# Fitting an antibody to a charged helical surface

A surface that mixes positive and negative charges poses a difficult chemical problem. Covering it strips water from groups that then need new partners, and a side chain that attracts one charge may repel its neighbour. The small subunit of an archaeal exodeoxyribonuclease VII presents such a site: largely helical, with lysine and arginine close to aspartate and glutamate, and nonpolar side chains scattered among them.

The target sequence: MMTMNDKRYTDNIHRIEEIISQLDAGKLPPEEAKKLFGTAKNLIEECEAILNSYSGIIEEMSFVSAGT

The starting binder, an antibody Fv: VH: EVQLVESGGGLVQPGGSLRLSCAASGFTFSDYYMNWVRQAPGKGLEWVGEIEIKKYGGTTHYAESVKGRFTISRDDSKNSLYLQMNSLKTEDTAVYYCARDAYPLLLLNPEDYGLNPWGQGTTVTVSS VL: DIVMTQTPLSLSVTPGQPASISCKSSQSVVNPFGETRLNWVLQKPGQSPQRLIYEASNLASGVPDRFSGSGSGTDFTLKISRVEAEDVGVYYCMQDYVWPTFGQGTKLEIK

Folding the sequences together gives this model.
Amino acid sequence: MMTMNDKRYTDNIHRIEEIISQLDAGKLPPEEAKKLFGTAKNLIEECEAILNSYSGIIEEMSFVSAGT
Amino acid sequence: EVQLVESGGGLVQPGGSLRLSCAASGFTFSDYYMNWVRQAPGKGLEWVGEIEIKKYGGTTHYAESVKGRFTISRDDSKNSLYLQMNSLKTEDTAVYYCARDAYPLLLLNPEDYGLNPWGQGTTVTVSS
Amino acid sequence: DIVMTQTPLSLSVTPGQPASISCKSSQSVVNPFGETRLNWVLQKPGQSPQRLIYEASNLASGVPDRFSGSGSGTDFTLKISRVEAEDVGVYYCMQDYVWPTFGQGTKLEIK
Repeated sequence: MMTMNDKRYTDNIHRIEEIISQLDAGKLPPEEAKKLFGTAKNLIEECEAILNSYSGIIEEMSFVSAGT
Repeated sequence: EVQLVESGGGLVQPGGSLRLSCAASGFTFSDYYMNWVRQAPGKGLEWVGEIEIKKYGGTTHYAESVKGRFTISRDDSKNSLYLQMNSLKTEDTAVYYCARDAYPLLLLNPEDYGLNPWGQGTTVTVSS
Repeated sequence: DIVMTQTPLSLSVTPGQPASISCKSSQSVVNPFGETRLNWVLQKPGQSPQRLIYEASNLASGVPDRFSGSGSGTDFTLKISRVEAEDVGVYYCMQDYVWPTFGQGTKLEIK
């Protein structure tokens, strides 16, 4: 089952992959490359926030299971 | 000219199956996410599902109302999108549209984002 | 799902008069880049949907400049400065931030 957060995470991973491909091609002006690097940083930060929300969910599920 | 043409609609009994096709032309089909959207008679637009590009595994996502019954696929060599509909119900009666979307892909023209263009639609009627 | 709510659901306008349609989303449709994933779509009688506005405020190619879109976050507005007979149809707001969802539609009629 895909949640909205799963979709957002996957979309961000794909966007990062696209950015890396463009940077590896080496054809961008320096200002555009700097902008894409900043964009990738923001995507990574959002991915980390999404993963942290999953850790909270997993901990809640573990507490419920242990309490059973 | 960018065109999408749906086909395969028809009359089917509840519990039956039907396969819709969407033929694409005028753009690089393999670069775009594709969507199915439907409209029941006299009702608004309802998203049915999407399929991602094959570069990202061709992953599909569905509205809850069709999950487990409908399957979206694509054949990039034929510029074609498909909707396999199984276990059809009367509430599946609608006009079915295909629509292109470049979102969330970053490196395409932003005017290509959003569902654009739409096909002319193909009608599915599910009744006894 | 992100729920899109339109008001009004029906609108009757004298030709040459302005019209305004509101759309509210159940959560933000702004992506990590600050792009607003809000679109306006028109379905004229007997036709398939066609996109009018993308990213909340940008007119699609071929759309008359009497149409405008505004808003951010969760509150959006489509305006028609002077309604013409060809503007009749059903207007939908739609977001594609996660996966597409549509408002209920606003039927525009000429009075």

Residues are numbered sequentially along each chain, not by an antibody numbering scheme. All structures and effects on binding are computed, not measured.

## 1. Heavy-chain P104G

There is reason to expect that heavy-chain P104G makes binding to the target weaker. In the parent sequence, meaning the best design so far, this CDR-H3 proline rests against target D11, and its backbone hydrogen-bonds to target R15. The variant has no reliable modelled placement. Proline restricts a backbone while glycine frees it, so in this setting the loop may lose useful support.

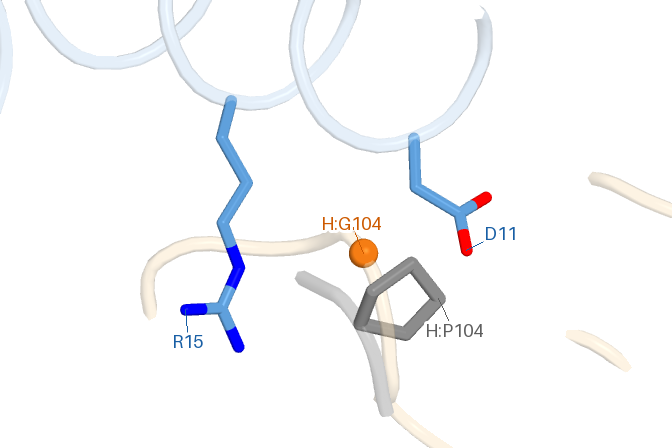
Heavy-chain P104G, with the old side chain in gray, the new residue in orange, and target D11 and R15 in blue. Throughout, dashed lines are the polar contacts of just the one model drawn; the text goes by what most predictions agree on, which may be fewer bonds.

## 2. Heavy-chain L105I

In the heavy-chain L105I variant, the predicted interaction with the target is weakened. The CDR-H3 leucine only grazes target E18, and the variant's position is uncertain, so contacts explain little. Isoleucine branches closer to the backbone, which might alter the loop's preferred shape.

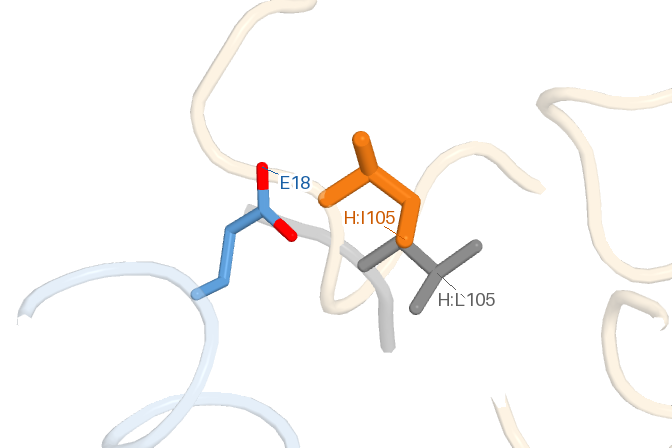
Heavy-chain L105I beside target E18.

## 3. Heavy-chain L106W/L107Y

With heavy-chain L106W/L107Y in place, the binder is predicted to underperform the parent sequence. In CDR-H3, L106 hydrogen-bonds through its backbone to target E18, while L107 has no consistent target partner. The variant cannot be placed with confidence. Two aromatic rings may be too bulky here, though neither change is tested alone.

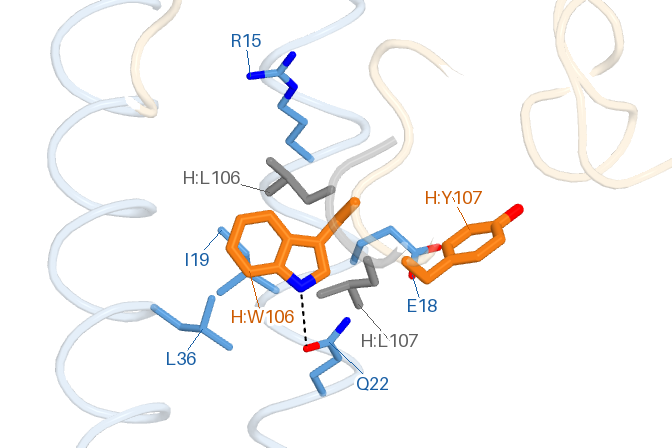
Heavy-chain L106W/L107Y with target R15, E18, I19, Q22 and L36.

## 4. Heavy-chain P104N/L106Y

Heavy-chain P104N/L106Y is expected to leave this binder far less able to bind the target. Both original residues make backbone hydrogen bonds, the proline to target R15 and the leucine to target E18. No dependable arrangement emerges for the variant. Side chains influence where a backbone points, so the pair may disturb these bonds indirectly.

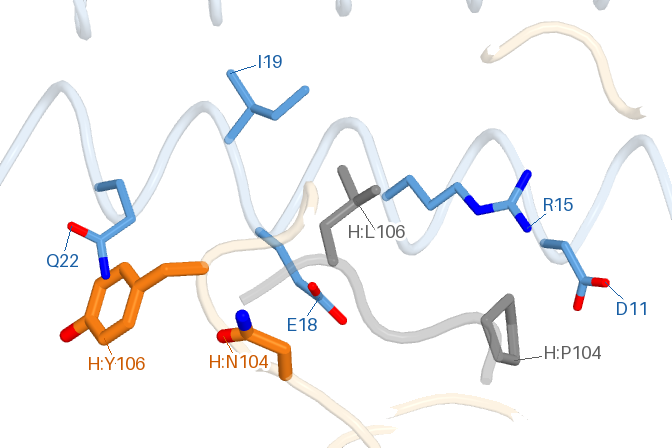
Heavy-chain P104N/L106Y laid onto the parent's pose, with target D11, R15, E18, I19 and Q22.

## 5. Heavy-chain Y56Q / light-chain W99Q

Under heavy-chain Y56Q / light-chain W99Q, computed affinity for the target goes down sharply. The CDR-H2 tyrosine lies against target H14 and hydrogen-bonds to its backbone, and the CDR-L3 tryptophan covers target T3, M4 and K7. The new contacts are unresolved. Glutamine can hydrogen-bond but has no broad ring, so lost packing at either site is a plausible cause.

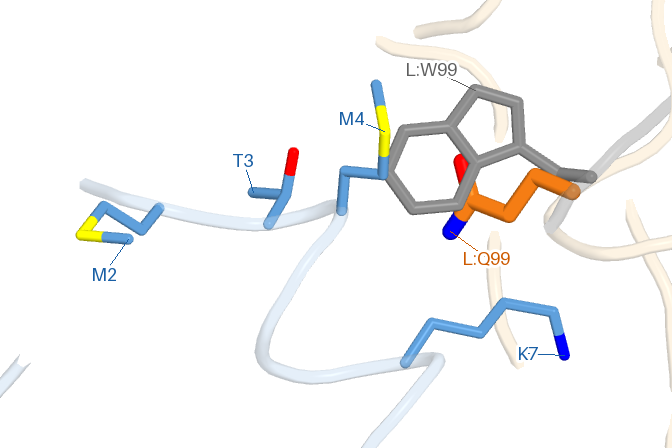
Light-chain W99Q with target M2, T3, M4 and K7.

## 6. Heavy-chain P104R

Following heavy-chain P104R, modelled binding to the target is reduced. The proline touches target D11, which could attract an arginine, but target R15 is also close and could repel it. With no trustworthy structure for the variant, repulsion and altered loop shape both remain possible explanations.

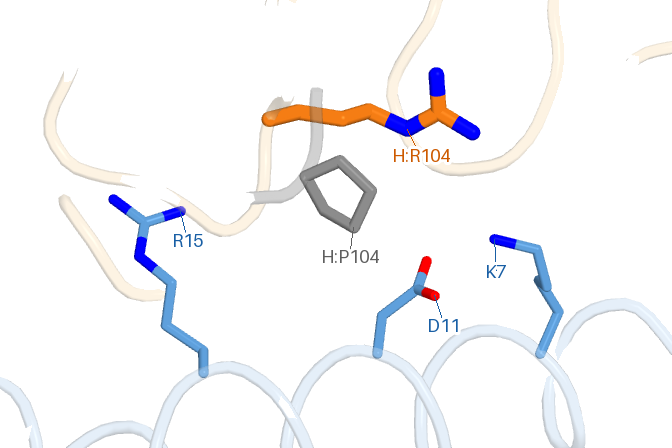
Heavy-chain P104R among target K7, D11 and R15.

## 7. Heavy-chain Y56T/Y103W

There is reason to expect that heavy-chain Y56T/Y103W weakens binding. The binder's Y56 packs and hydrogen-bonds at target H14, whereas Y103, in CDR-H3, only brushes target R15. How the variant sits is unclear. Threonine may be too short to replace the first tyrosine, or tryptophan too large to replace the second.

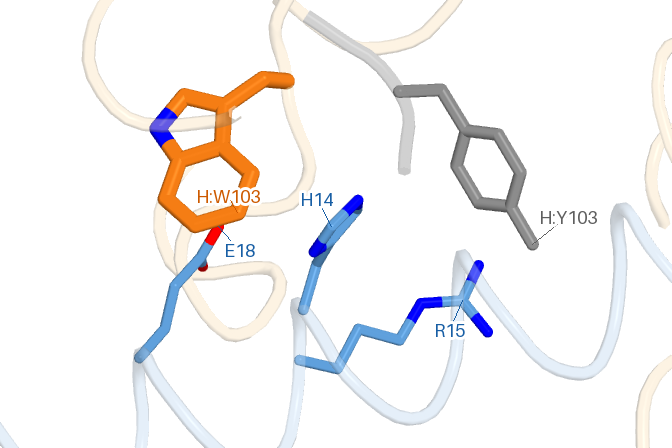
Heavy-chain Y103W laid onto the parent's pose, with target H14, R15 and E18.

## 8. Heavy-chain L105N/L106W

In the heavy-chain L105N/L106W variant, the computed interaction is weakened. Both leucines lie by target E18, the first in glancing contact and the second bonded through its backbone. Their replacements cannot be located reliably. Tryptophan at 106 recurs from trial 3, raising suspicion about its bulk, but the polar asparagine could also be responsible.

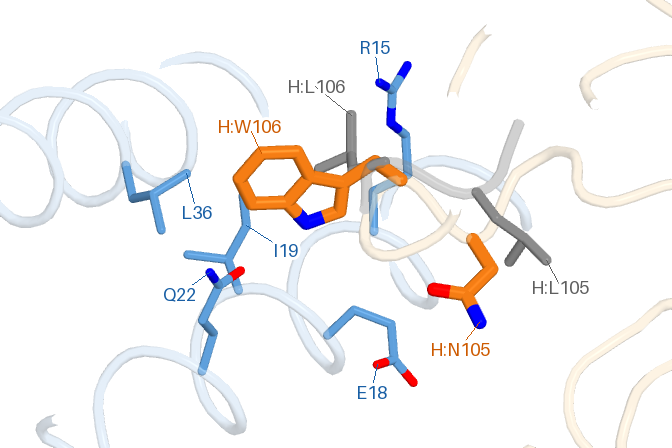
Heavy-chain L105N/L106W with target R15, E18, I19, Q22 and L36.

## 9. Heavy-chain L105H/L106F

With heavy-chain L105H/L106F in place, predicted binding falls below that of the parent sequence. Rings replace the same leucines beside target E18, and the resulting complex is poorly defined. Tryptophan, tyrosine and phenylalanine at heavy-chain 106 all accompany losses, suggesting that aromatics fit badly, although each comes with a second change.

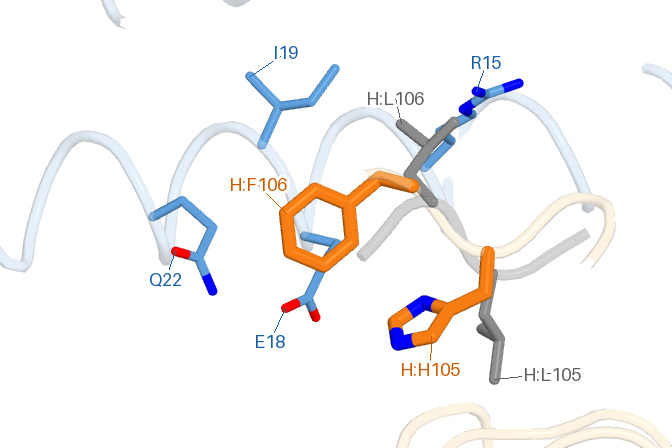
Heavy-chain L105H/L106F with target R15, E18, I19 and Q22.

## 10. Heavy-chain E50L/Y56S

Heavy-chain E50L/Y56S is predicted to leave the antibody less able to bind the target. In CDR-H2, E50 forms a salt bridge with target K7, and Y56 leans on target H14. The variant gives no firm geometry, but leucine cannot pair with a charge and serine offers little packing surface. Either could account for the loss.

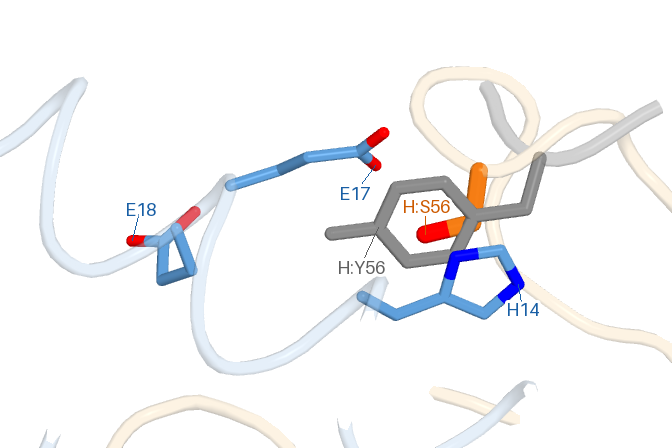
Heavy-chain Y56S with target H14, E17 and E18.

## 11. Heavy-chain E52D / light-chain P32I

Under heavy-chain E52D / light-chain P32I, predicted affinity holds roughly steady. The CDR-H2 glutamate forms a salt bridge with target K7 and a hydrogen bond with target H14, but sits near the like charge of target D11. The shorter aspartate only skims H14, shedding attraction and repulsion together. In CDR-L1, isoleucine keeps the proline's contacts with target L43 and E46 and adds N42.

Elsewhere, heavy-chain Y33 gains a hydrogen bond to target H14, and heavy-chain Y56 reaches target E17 and E18. Heavy-chain H61 leaves target K7, and light-chain W99 leaves target M4. Gains and losses may cancel, and neither change is kept.

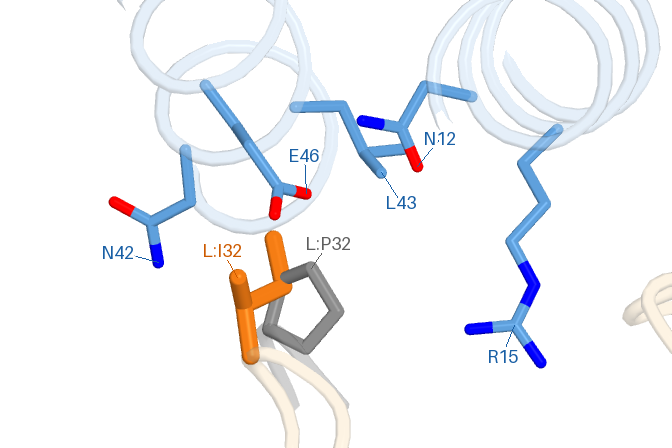
Light-chain P32I with target N12, R15, N42, L43 and E46.

## 12. Light-chain P32K

Following light-chain P32K, modelled binding is essentially unaltered. Lysine retains contact with target E46, without forming a salt bridge, and gives up target L43. Light-chain F33 meets target N42 and light-chain E35 pairs with target R15, while heavy-chain H61 loses target K7. The position seems tolerant of varied side chains. The starting design remains the parent sequence.

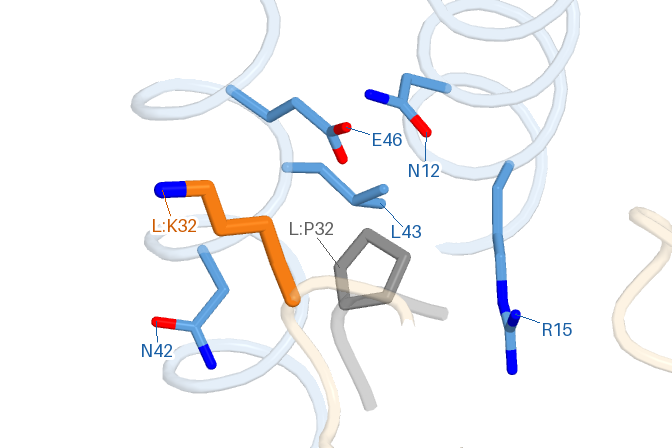
Light-chain P32K with target N12, R15, N42, L43 and E46.

## 13. Heavy-chain P104D

There is reason to expect that heavy-chain P104D makes binding weaker. An acid replaces the proline that touches target D11 and bonds to target R15, leaving the binding geometry uncertain. Aspartate could repel D11, but glycine and arginine also lose ground in this parent, so disturbed loop shape is the simpler inference.

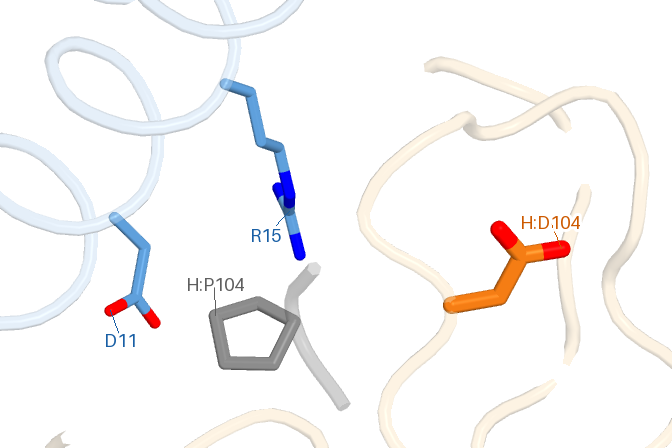
Heavy-chain P104D laid onto the parent's pose, with target D11 and R15.

## 14. Light-chain R37Y

In the light-chain R37Y variant, the predicted interaction with the target is strengthened. The CDR-L1 arginine has no lasting target contact, and tyrosine only lightly touches target R8 and R15. Around it, light-chain E35 gains a salt bridge to target R15, and light-chain Y97 a backbone hydrogen bond to target R8. Light-chain F33 shifts from target R15 and T39 to N42, while heavy-chain P104 loses its bond to target R15.

Replacing a positive charge with a neutral ring near two target arginines may let them settle against other partners. R37Y is carried into the parent sequence.

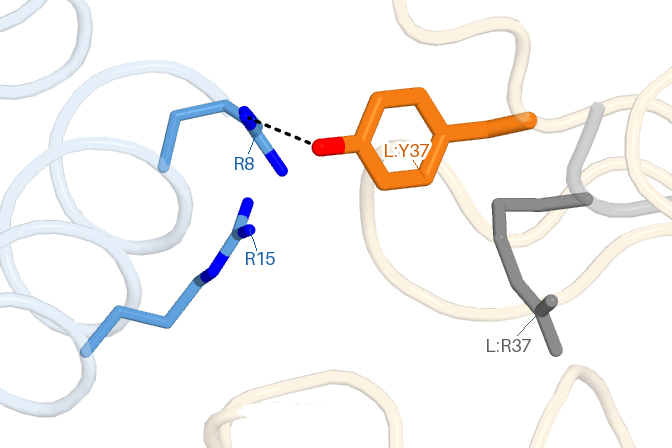
Light-chain R37Y with target R8 and R15.

## 15. Light-chain Y37N

With light-chain Y37N in place, the binder is expected to fall far short of the parent sequence. Asparagine loses the tyrosine's light contact with target R8 and R15. The salt bridge from light-chain E35 and the backbone bond from light-chain Y97 disappear. Light-chain F33 returns from target N42 to R15, heavy-chain P104 regains its bond to target R15, and light-chain P32 touches target L43.

Asparagine is also neutral, so removing charge seems insufficient to explain trial 14. The tyrosine itself probably helps organize this region, and it stays.

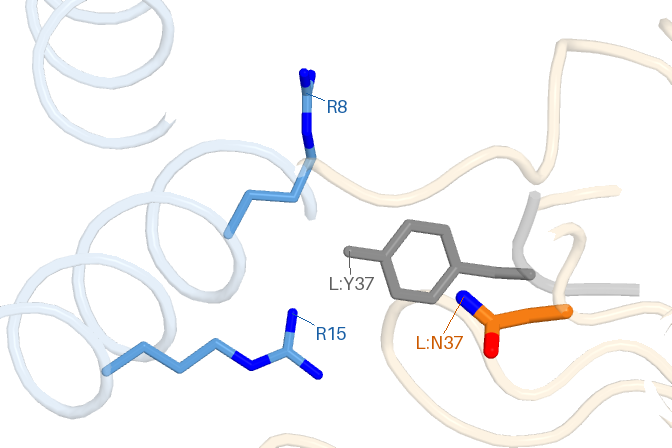
Light-chain Y37N with target R8 and R15.

## 16. Light-chain Y97R

Light-chain Y97R is predicted to leave this binder much less able to bind the target. The CDR-L3 tyrosine lies against target R8 and hydrogen-bonds to it through the backbone. No convincing placement is found for the variant. Arginine probably turns a favorable packing partner for R8 into a repelling charge.

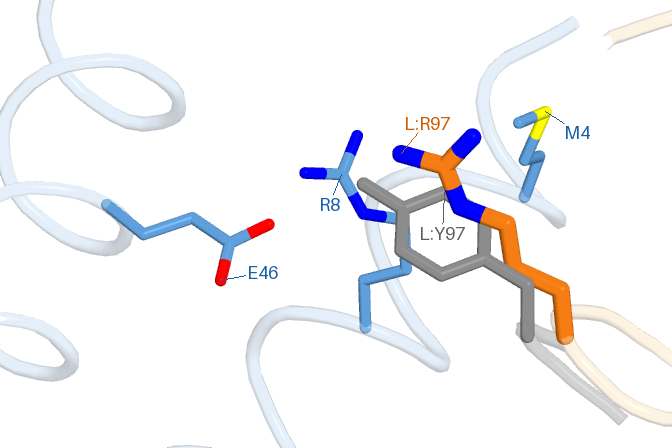
Light-chain Y97R with target M4, R8 and E46.

## 17. Heavy-chain Y103R/P104G

Under heavy-chain Y103R/P104G, computed affinity for the target goes up. In the current parent, Y103 hydrogen-bonds to target R8, and P104 merely grazes target H14 and R15. Glycine now makes a backbone-to-backbone hydrogen bond with target R15. Arginine loses the R8 bond and approaches the like charge of target K7, which does not explain a gain.

P104G alone is unfavorable in trial 1, but here it has a new neighbour, and light-chain Y37 is present. Flexibility may pay once the proline's own hydrogen bond is gone. Neither change can be credited separately, and both are kept.

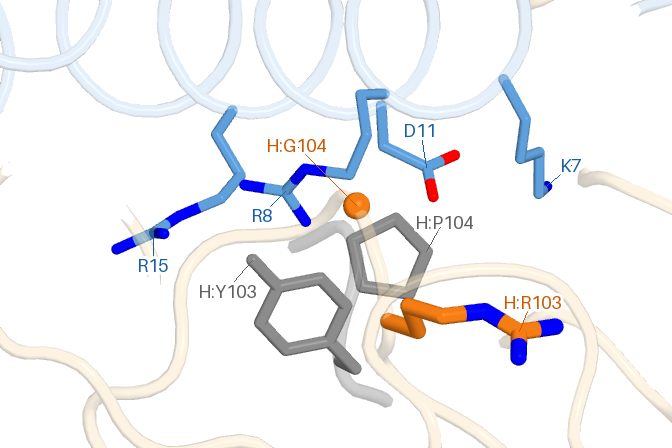
Heavy-chain Y103R/P104G with target K7, R8, D11 and R15.

## 18. Heavy-chain L106V / light-chain P32S

Following heavy-chain L106V / light-chain P32S, predicted binding to the target is enhanced. The parent's leucine nestles against target E18, I19 and Q22. Valine makes no persistent contact, and heavy-chain L107 takes over at E18 and Q22. Heavy-chain Y56 gains packing against target E18 but loses its bond to the backbone of target H14.

Where the light-chain proline only touches target E46, serine adds hydrogen bonds from its backbone and side chain. Its amide hydrogen and hydroxyl, both absent in proline, plausibly suit this carboxylate. The changes are untested separately and are carried forward together.

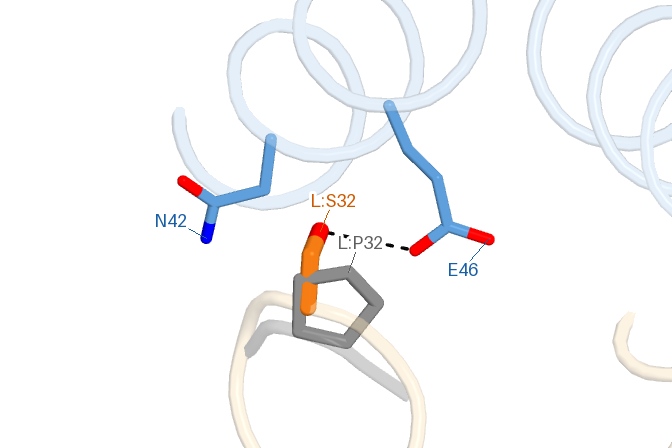
Light-chain P32S with target N42 and E46.

## What the target wants from a binder

The best design of the series combines heavy-chain Y103R/P104G/L106V with light-chain P32S/R37Y. It is predicted to bind far better than the start, with a confidently modelled interface.

Its sequence: VH: EVQLVESGGGLVQPGGSLRLSCAASGFTFSDYYMNWVRQAPGKGLEWVGEIEIKKYGGTTHYAESVKGRFTISRDDSKNSLYLQMNSLKTEDTAVYYCARDARGLVLLNPEDYGLNPWGQGTTVTVSS VL: DIVMTQTPLSLSVTPGQPASISCKSSQSVVNSFGETYLNWVLQKPGQSPQRLIYEASNLASGVPDRFSGSGSGTDFTLKISRVEAEDVGVYYCMQDYVWPTFGQGTKLEIK

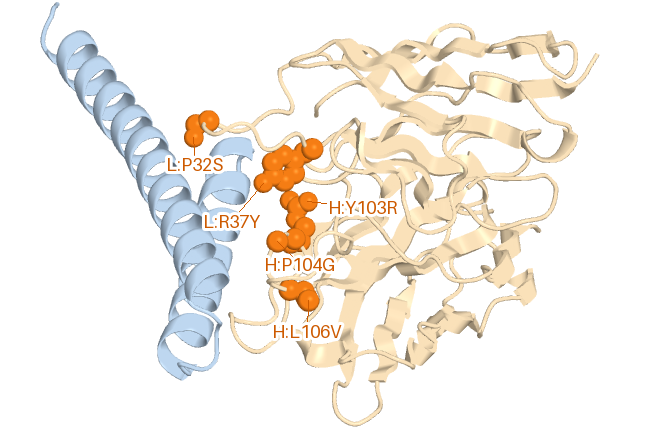
The whole final complex, with the target in pale blue, the binder in pale orange, and side chains that differ from the start as orange spheres.

The predictions favor charges matched residue by residue. Heavy-chain E50 and E52 pair with target K7, and light-chain E35 with target R15. Target D11 and E18 pair with heavy-chain R103 and K55, respectively. The match is imperfect, since heavy-chain R103 remains near target K7, and heavy-chain E52 near target D11.

They also favor aromatic side chains around these pairs: heavy-chain Y56 on target H14, E17 and E18, light-chain Y37 and Y97 on target R8, and light-chain F33 on target N42 and L43. Light-chain V98 and W99 supply nonpolar cover for the target's N-terminal stretch. In CDR-H3, the favored combination has glycine at 104 and valine at 106, with the leucines at 105, 107 and 108 doing the packing. Light-chain 32 tolerates variety, though a small hydrogen-bond donor appears to suit target E46.

The predictions disfavor arginine at light-chain 97, and arginine or asparagine at light-chain 37. On the less direct evidence of paired changes, they also disfavor aromatics at heavy-chain 106, removing the acid at heavy-chain 50, and removing the rings at heavy-chain 56 or light-chain 99. Heavy-chain 104 is best judged with its surroundings, because the same glycine accompanies a predicted loss in one setting and a predicted gain in another.